The target is an OmpR/PhoB-type domain-containing protein from Acetobacteraceae, and the sequence used may represent a single domain. Its binding site combines one face of a helix with neighbouring strands and loops.

Target sequence: MSVMQDEIYRVGKLSLDIGRHVLSGPRGEVLLAPVPFRIMEKLMRREGVIQSQDAITQAIWSDPDDEPDDPGRVIREKISKLRGLICLIGTDGRGRVEIRNERECGYYVSVRKQG

The starting design is a 67-residue minibinder that presents a short strand and two helices to this site.

Starting sequence: SQVFGASDPAQRGFRVNPALSPADQARFARQARRMVQFFREARGIADPEERDRRFQALMDEIEAEEQ

Predicted starting complex, target first:
């Protein structure tokens, strides 16, 4: 099977276009800056799989000279912004994609289900 | 109008879903503009906890509009 050029990760009704760095949802789409993109790429590649802060850090700043003094703080700030972007472009309450924080373990994406 | 916009696509690069009604498209555009404006203004807020609180307040307002 031939490999096509546009790789898309999908979780719920969100799509991440890997080649264009575009996160799309039912209401619209947004071009992600490099750091938020790497975070979403890491998380959306494997829905529900916890990605540690160290794993996310290595995905963003593979060159140690580029790594900030406090990578965890930068990641938290970008996660907060990503949550807002998801709210803006994403689904309504049910089926909403959420970035969850498992305390002391890391982050993952999941689809909110009814209780 | 600073050139730094190339490194901050979250402040631009929003595209509305054209299948939405005109009213819904306008609402999305207004909300996206508010989020971009917030990101520009938040650069002047040194305290990360205050930035998070104000951002959450903005998100709460947007979510309330979608009810």
């Amino acid at each position: 099977m031939s490999v096509m050029q546009d790789e898309i990760y999908r979780v719920g009704k969100l799509s991440l276009d890997i080649g264009r760095h575009v996160l799309s949802g039912p209401r619209g789409e947004v071009l992600l800056a490099p750091v938020p993109f790497r975070i979403m790429e890491k998380l959306m590649r494997r829905e529900g799989v916890i990605q540690s802060q160290d794993a996310i850090t290595q995905a963003i700043w593979s060159d140690p000279d580029d790594e900030p003094d406090d990578p965890g703080r930068v990641i938290r700030e970008k996660i907060s912004k990503l949550r807002g972007l998801i709210c803006l472009i994403g689904t309504d309450g049910r089926g909403r994609v959420e970035i969850r924080n498992e305390r002391e373990c890391g982050y993952y994406v999941s689809v909110r289900k009814q209780g | 109008s600073q050139v730094f916009g190339a490194s901050d696509p979250a402040q631009r690069g929003f595209r509305v879903n054209p299948a939405l009604s005109p009213a819904d498209q306008a609402r999305f555009a207004r909300q996206a503009r508010r989020m971009v404006q917030f990101f520009r203004e938040a650069r002047g807020i040194a305290d990360p906890e205050e930035r998070d609180r104000r951002f959450q307040a903005l998100m709460d307002e947007i979510e309330a509009e979608e009810q």

All structures and binding outcomes described here are predictions, with no affinity measurements behind them. Each round applies one or two swaps to the template, meaning the best design so far, and only an improved variant replaces it. Swaps always refer to binder positions.

In round 1, N17F confers greatly diminished predicted binding. In the template, the binder's loop residue Asn17 lies against target Arg27 and hydrogen bonds to the backbones of target Pro26 and Arg27. The variant cannot be placed reliably, so its contacts are unknown, but a bulky ring cannot supply the hydrogen bonding of a small amide.

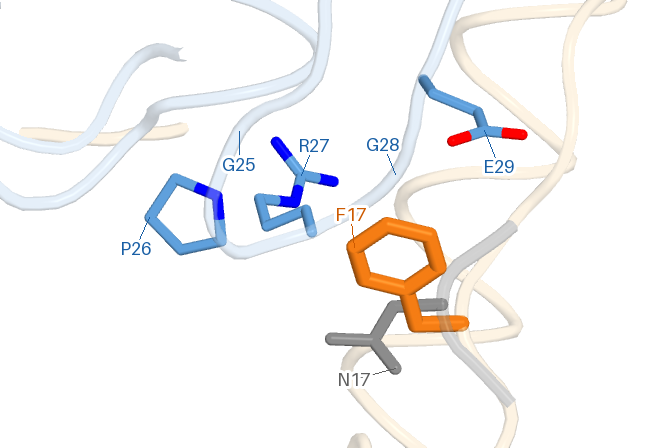
N17F beside target Gly25 to Glu29, with the old side chain in gray, the new one in orange and target residues in blue. Each close-up shows one of several predicted models, with close polar atoms joined by dashes; some don't hold up in repeat predictions, and the text doesn't count them.

Round 2 tests D52Y, with essentially no effect on affinity expected. Asp52, in the binder's second helix, only grazes target Ser80, and tyrosine finds no lasting partner, so little appears to be lost or gained.

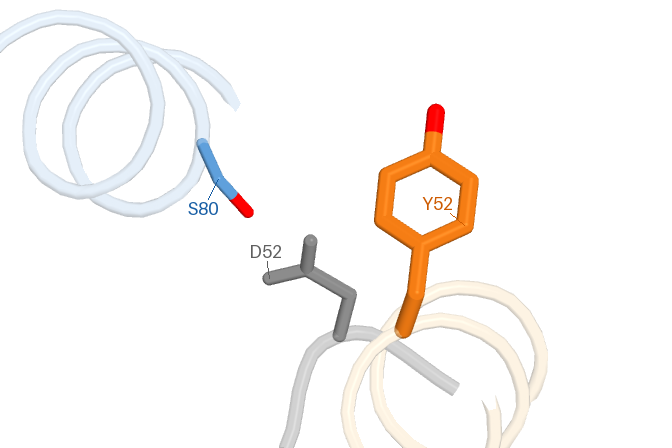
D52Y with target Ser80.

With E66N in round 3, modelled binding rises. Position 66, at the end of the second helix, gives up its salt bridge to target Arg27 but stays against that residue. Binder Met59 and Ile62 gain contacts with target Arg83 and Cys87, respectively. Target Arg27 also loses a hydrogen bond from binder Gln31 and is no longer near the like charge of the binder's own Arg27. Better packing and reduced repulsion may outweigh the lost polar contacts. E66N is carried forward.

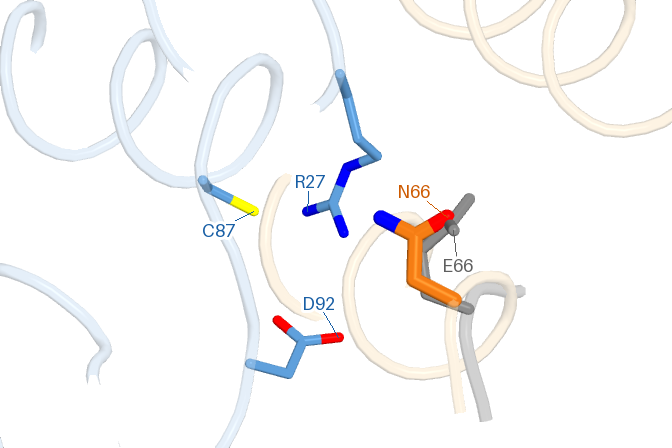
E66N with target Arg27, Cys87 and Asp92.

Against this template, the E63R variant of round 4 ties on predicted affinity. Both side chains rest against target Cys87 from the second helix, but a salt bridge to target Arg96 becomes a pairing of like charges. The contacts do not explain why this is tolerated.

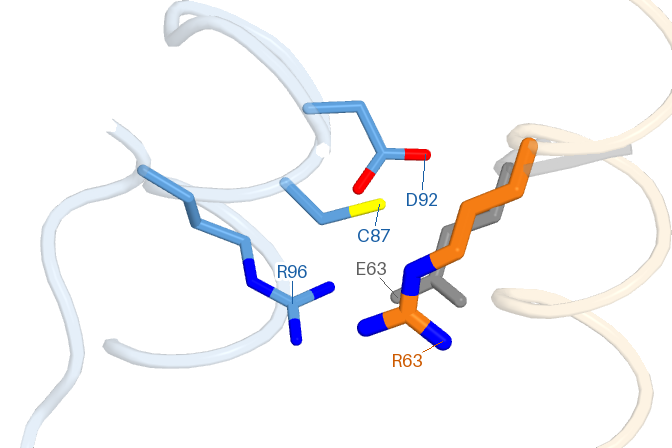
E63R with target Cys87, Asp92 and Arg96.

In round 5, N17L confers diminished binding in the model. Leucine lies along target Pro26 to Glu29 but makes neither of asparagine's hydrogen bonds, suggesting that broader nonpolar contact is a poor substitute on this stretch of backbone.

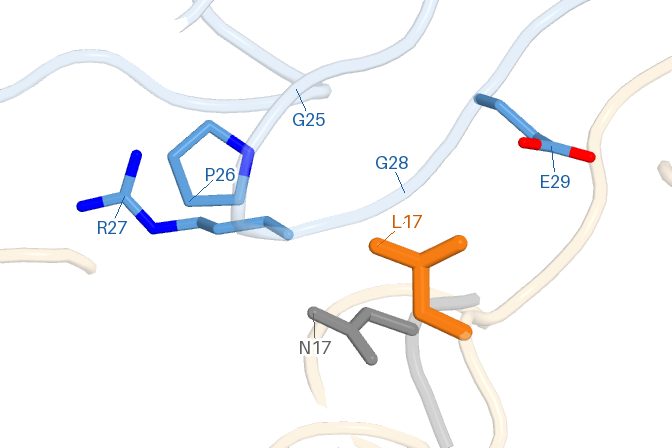
N17L with target Gly25 to Glu29.

For R15F in round 6, the expected effect on affinity is negligible. This strand position loses a salt bridge to target Glu29, but also a like-charge approach to target Arg20, and the two may offset each other. Its backbone hydrogen bond and packing with Glu29 persist.

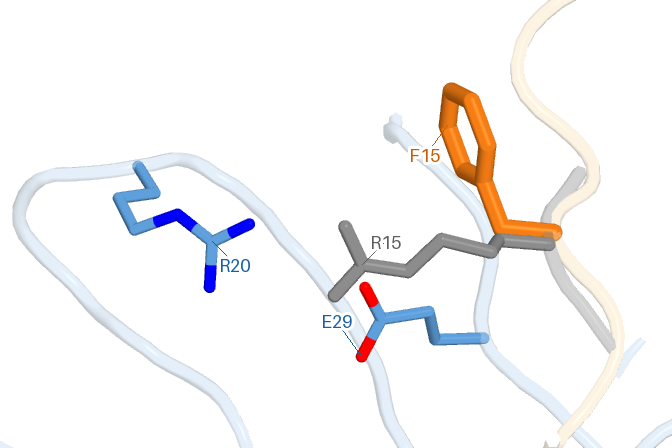
R15F with target Arg20 and Glu29.

Round 7 combines N17D and L20K, and computed binding drops. Both loop positions lose contact with target Arg27 and merely brush target Pro26, while the Asn17 hydrogen bonds disappear. Aspartate matches asparagine in size but lacks its side-chain hydrogen-bond donor, which may matter, although neither swap is tested alone.

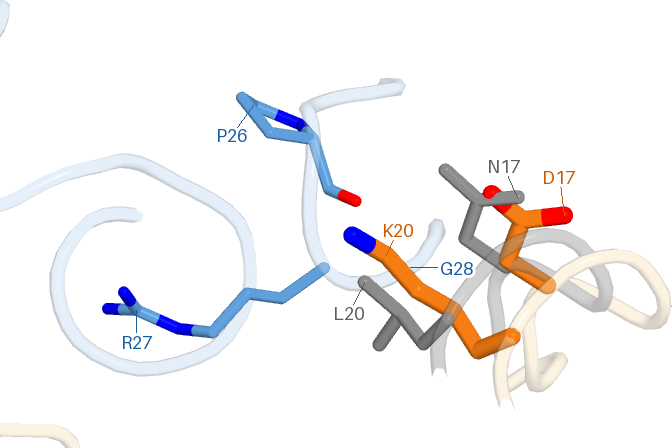
N17D and L20K with target Pro26, Arg27 and Gly28.

The round 8 variant, R12S with N17Y, loses heavily on predicted affinity. Binder loop position 12 sheds only marginal contacts with target Val30 and Leu31. Tyr17 replaces the original hydrogen bonds with others to the backbones of target Gly25 and Gly28. The other position 17 results make tyrosine the likelier cause, though its share is not isolated.

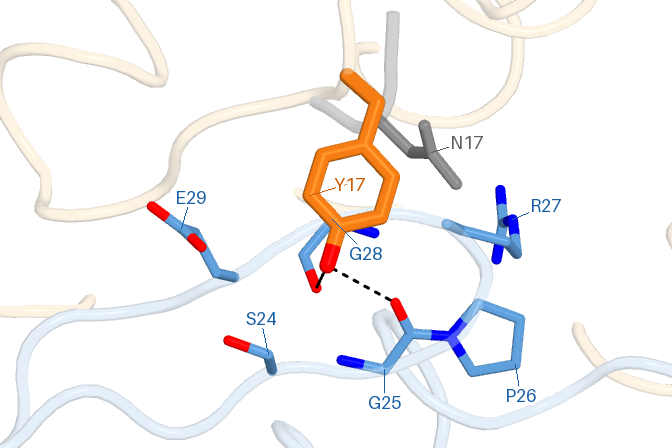
N17Y with target Ser24 to Glu29.

Judged against the template, R51E in round 9 confers no appreciable change in predicted binding. This second-helix position exchanges a like-charge approach to target Arg73 for a salt bridge with target Lys81, and binder Asp52 gains a hydrogen bond to target Ser80. The cost of removing water from these groups may cancel the apparent benefit.

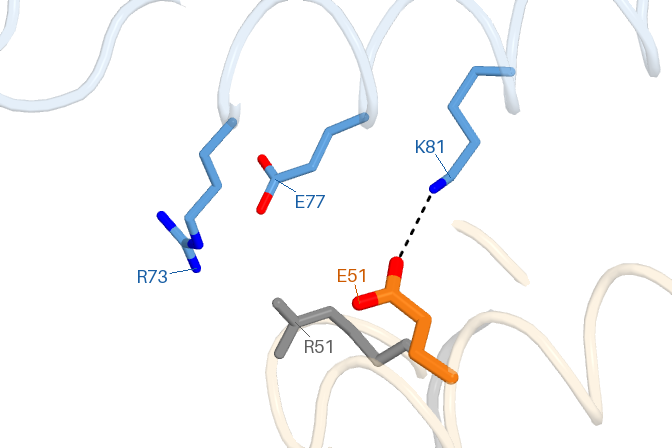
R51E with target Arg73, Glu77 and Lys81.

In round 10, the computed effect of V16Q on affinity is detrimental. Both side chains only skim target Arg27 and Gly28, so the contacts offer no explanation. Valine's preference for strand geometry may help hold this binder segment in shape.

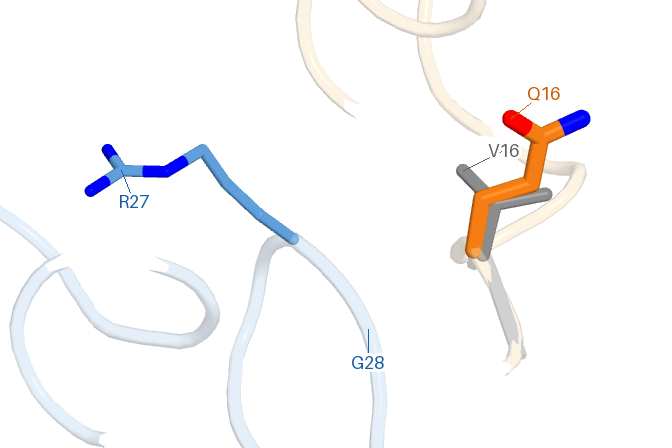
V16Q with target Arg27 and Gly28.

Round 11 pairs E63S with Q67M, and modelled binding holds steady. Position 63 trades its contact with target Cys87 and salt bridge to target Arg96 for a hydrogen bond to target Asp92. The binder's terminal residue loses only a faint contact with that aspartate.

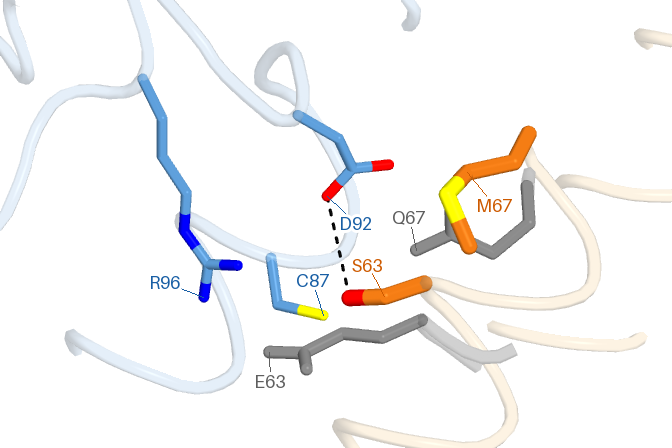
E63S and Q67M with target Cys87, Asp92 and Arg96.

The P48E variant of round 12 ties with the template on expected affinity. At the start of the second helix, proline scarcely reaches target Arg73, whereas glutamate forms a salt bridge with target Arg76. Packing lost between binder Phe55 and target Lys81, and between binder Met59 and target Arg83, may offset it.

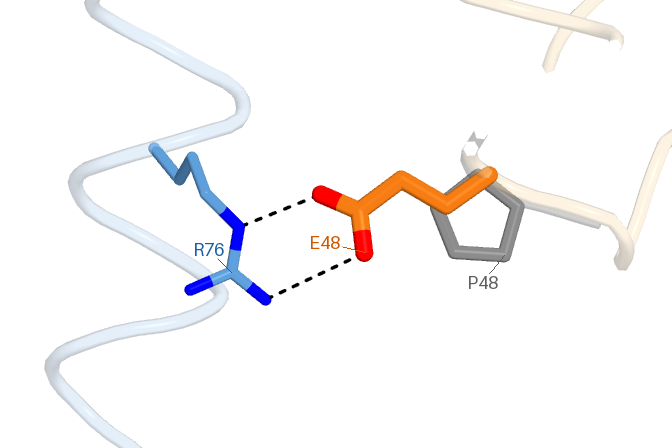
P48E with target Arg76, the old binder superimposed on the new pose.

In round 13, F28P confers sharply diminished predicted binding. Phe28, in the binder's first helix, lies against target Arg27, Gly28, Leu88 and Ile89, of which proline retains only Arg27. Binder Phe14 also moves from target Val30 and Leu85 toward Ile89. Besides removing the ring, proline lacks a backbone amide hydrogen and may distort the helix.

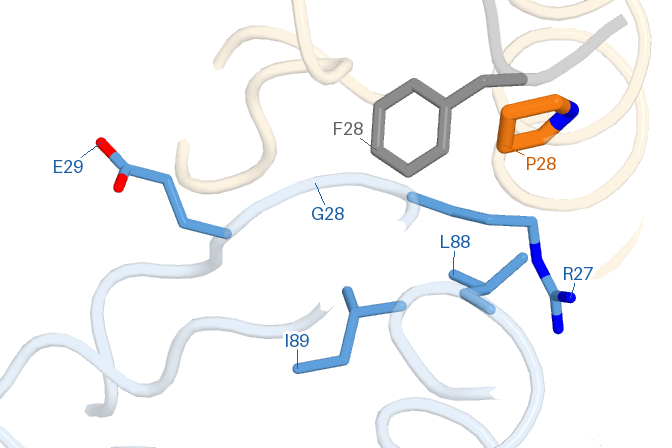
F28P with target Arg27 to Glu29, Leu88 and Ile89.

Round 14 applies F28G and R51I, with little net effect on affinity expected. Neither new residue holds a target contact, and the binder shifts position. Removing binder Arg51 from the vicinity of target Arg73 may compensate for the missing ring. Alternatively, the penalty in round 13 may owe more to proline itself than to lost packing.

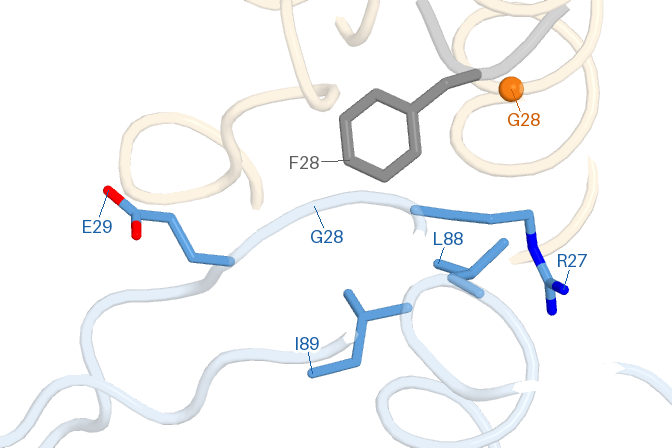
F28G with target Arg27 to Glu29, Leu88 and Ile89.

With G13F and Q67N in round 15, computed binding stays about level. Loop position 13 bonds to target Leu31 through its backbone, which phenylalanine does as well, and position 67 remains at the fringe of target Asp92. The template still carries only E66N.

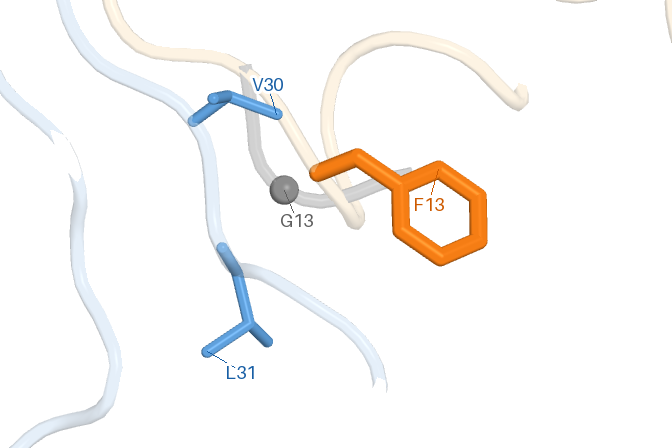
G13F with target Val30 and Leu31.

The round 16 variant, F14L with L20I, wins on predicted affinity. On the binder strand, Leu14 keeps contact with target Val30 but not with Leu85 or Leu88, while Ile20 preserves the loop's contact with target Arg27. Binder Met59 gains target Cys87, and binder Asn66 leaves target Arg27 and hydrogen bonds to target Asp92. The altered hydrophobic shapes may let the second helix settle better, but neither swap can be credited alone. Both are carried forward.

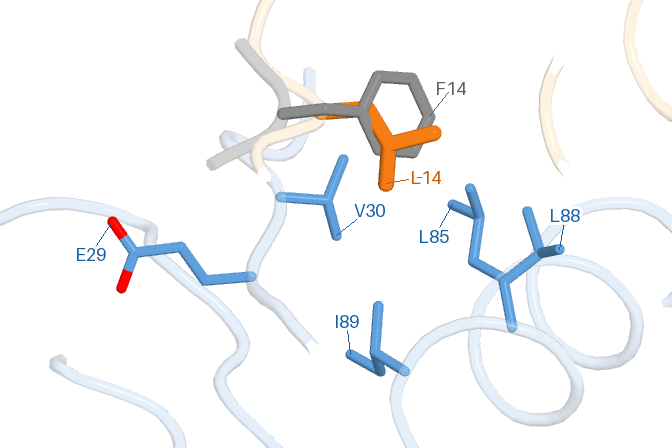
F14L with target Glu29, Val30, Leu85, Leu88 and Ile89.

Judged against the updated template, F55L in round 17 confers improved modelled binding. Leucine, in the second helix, keeps contact with target Ser80 and relinquishes Gly84. Binder Phe39 now reaches target Ser80, while target Arg76 gains packing from binder Pro48 and a salt bridge from binder Glu49. The smaller side chain plausibly lets this end of the binder approach more closely. F55L joins the template.

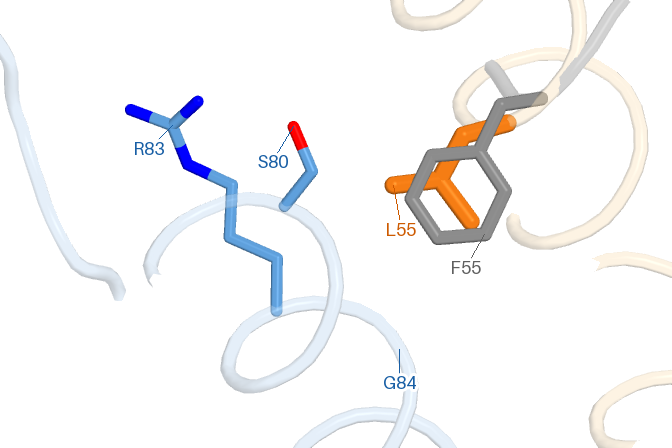
F55L with target Ser80, Arg83 and Gly84.

In round 18, the predicted effect of N17V on affinity is detrimental. Valine keeps the backbone hydrogen bond with target Arg27 but loses the bond to target Pro26, and binder Glu49 loses its salt bridge. This again suggests a specific role for the asparagine amide, and the swap is not retained.

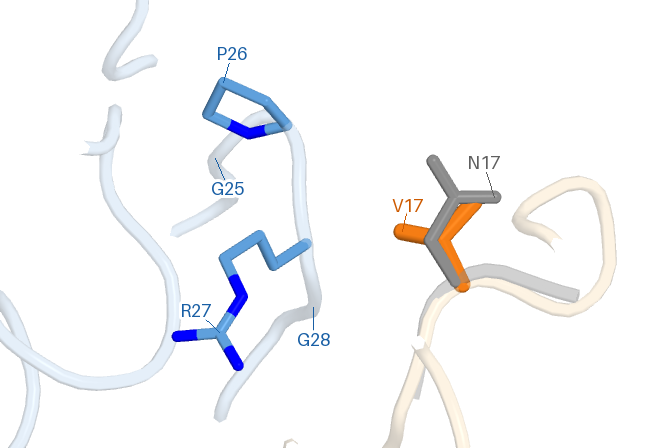
N17V with target Gly25 to Gly28.

The best design overall is the round 17 variant, carrying F14L, L20I, F55L and E66N. It ranks far above the start in predicted binding, and its interface is modelled with confidence.

Final sequence: SQVFGASDPAQRGLRVNPAISPADQARFARQARRMVQFFREARGIADPEERDRRLQALMDEIEAENQ

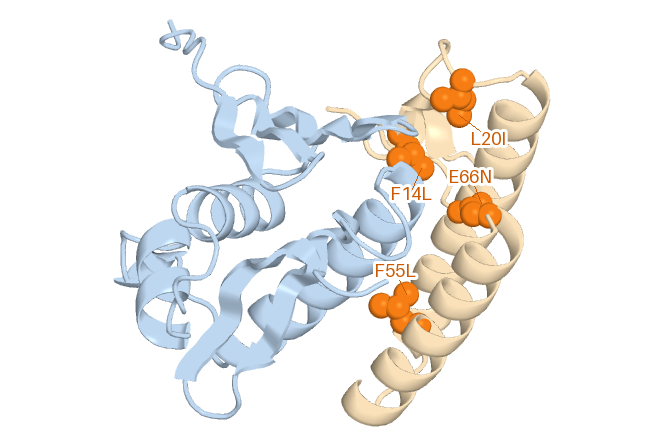
The final complex, with the target in pale blue, the binder in pale orange and side chains that differ from the start as orange spheres.

The predictions favor a binder that pairs its backbone with target Leu31, Glu29 and Arg27 through positions 13, 15 and 17. Positions 13 and 15 tolerate phenylalanine, but position 17 favors asparagine, which also bonds to target Pro26; every variant replacing it fares worse. Valine is preferred to glutamine at binder position 16.

Along the target helix, the favored design presents hydrophobic Phe28, Met35, Phe39, Leu55, Met59 and Ile62 to the surface from target Ser80 to Ile89. Larger is not necessarily better, since leucine is preferred to phenylalanine at binder position 55 and, alongside Ile20, at position 14. Proline at binder position 28 is best avoided.

Polar contacts flank this patch, with binder Glu49 and Asp52 meeting target Arg76, binder Glu63 meeting target Arg96, and binder Asn66 meeting target Asp92. Asparagine is favored over glutamate at position 66, whereas new salt bridges from positions 48 and 51 bring no predicted gain. Overall, the predictions favor preserving hydrogen bonds to the target backbone and refining hydrophobic fit over adding charge pairs.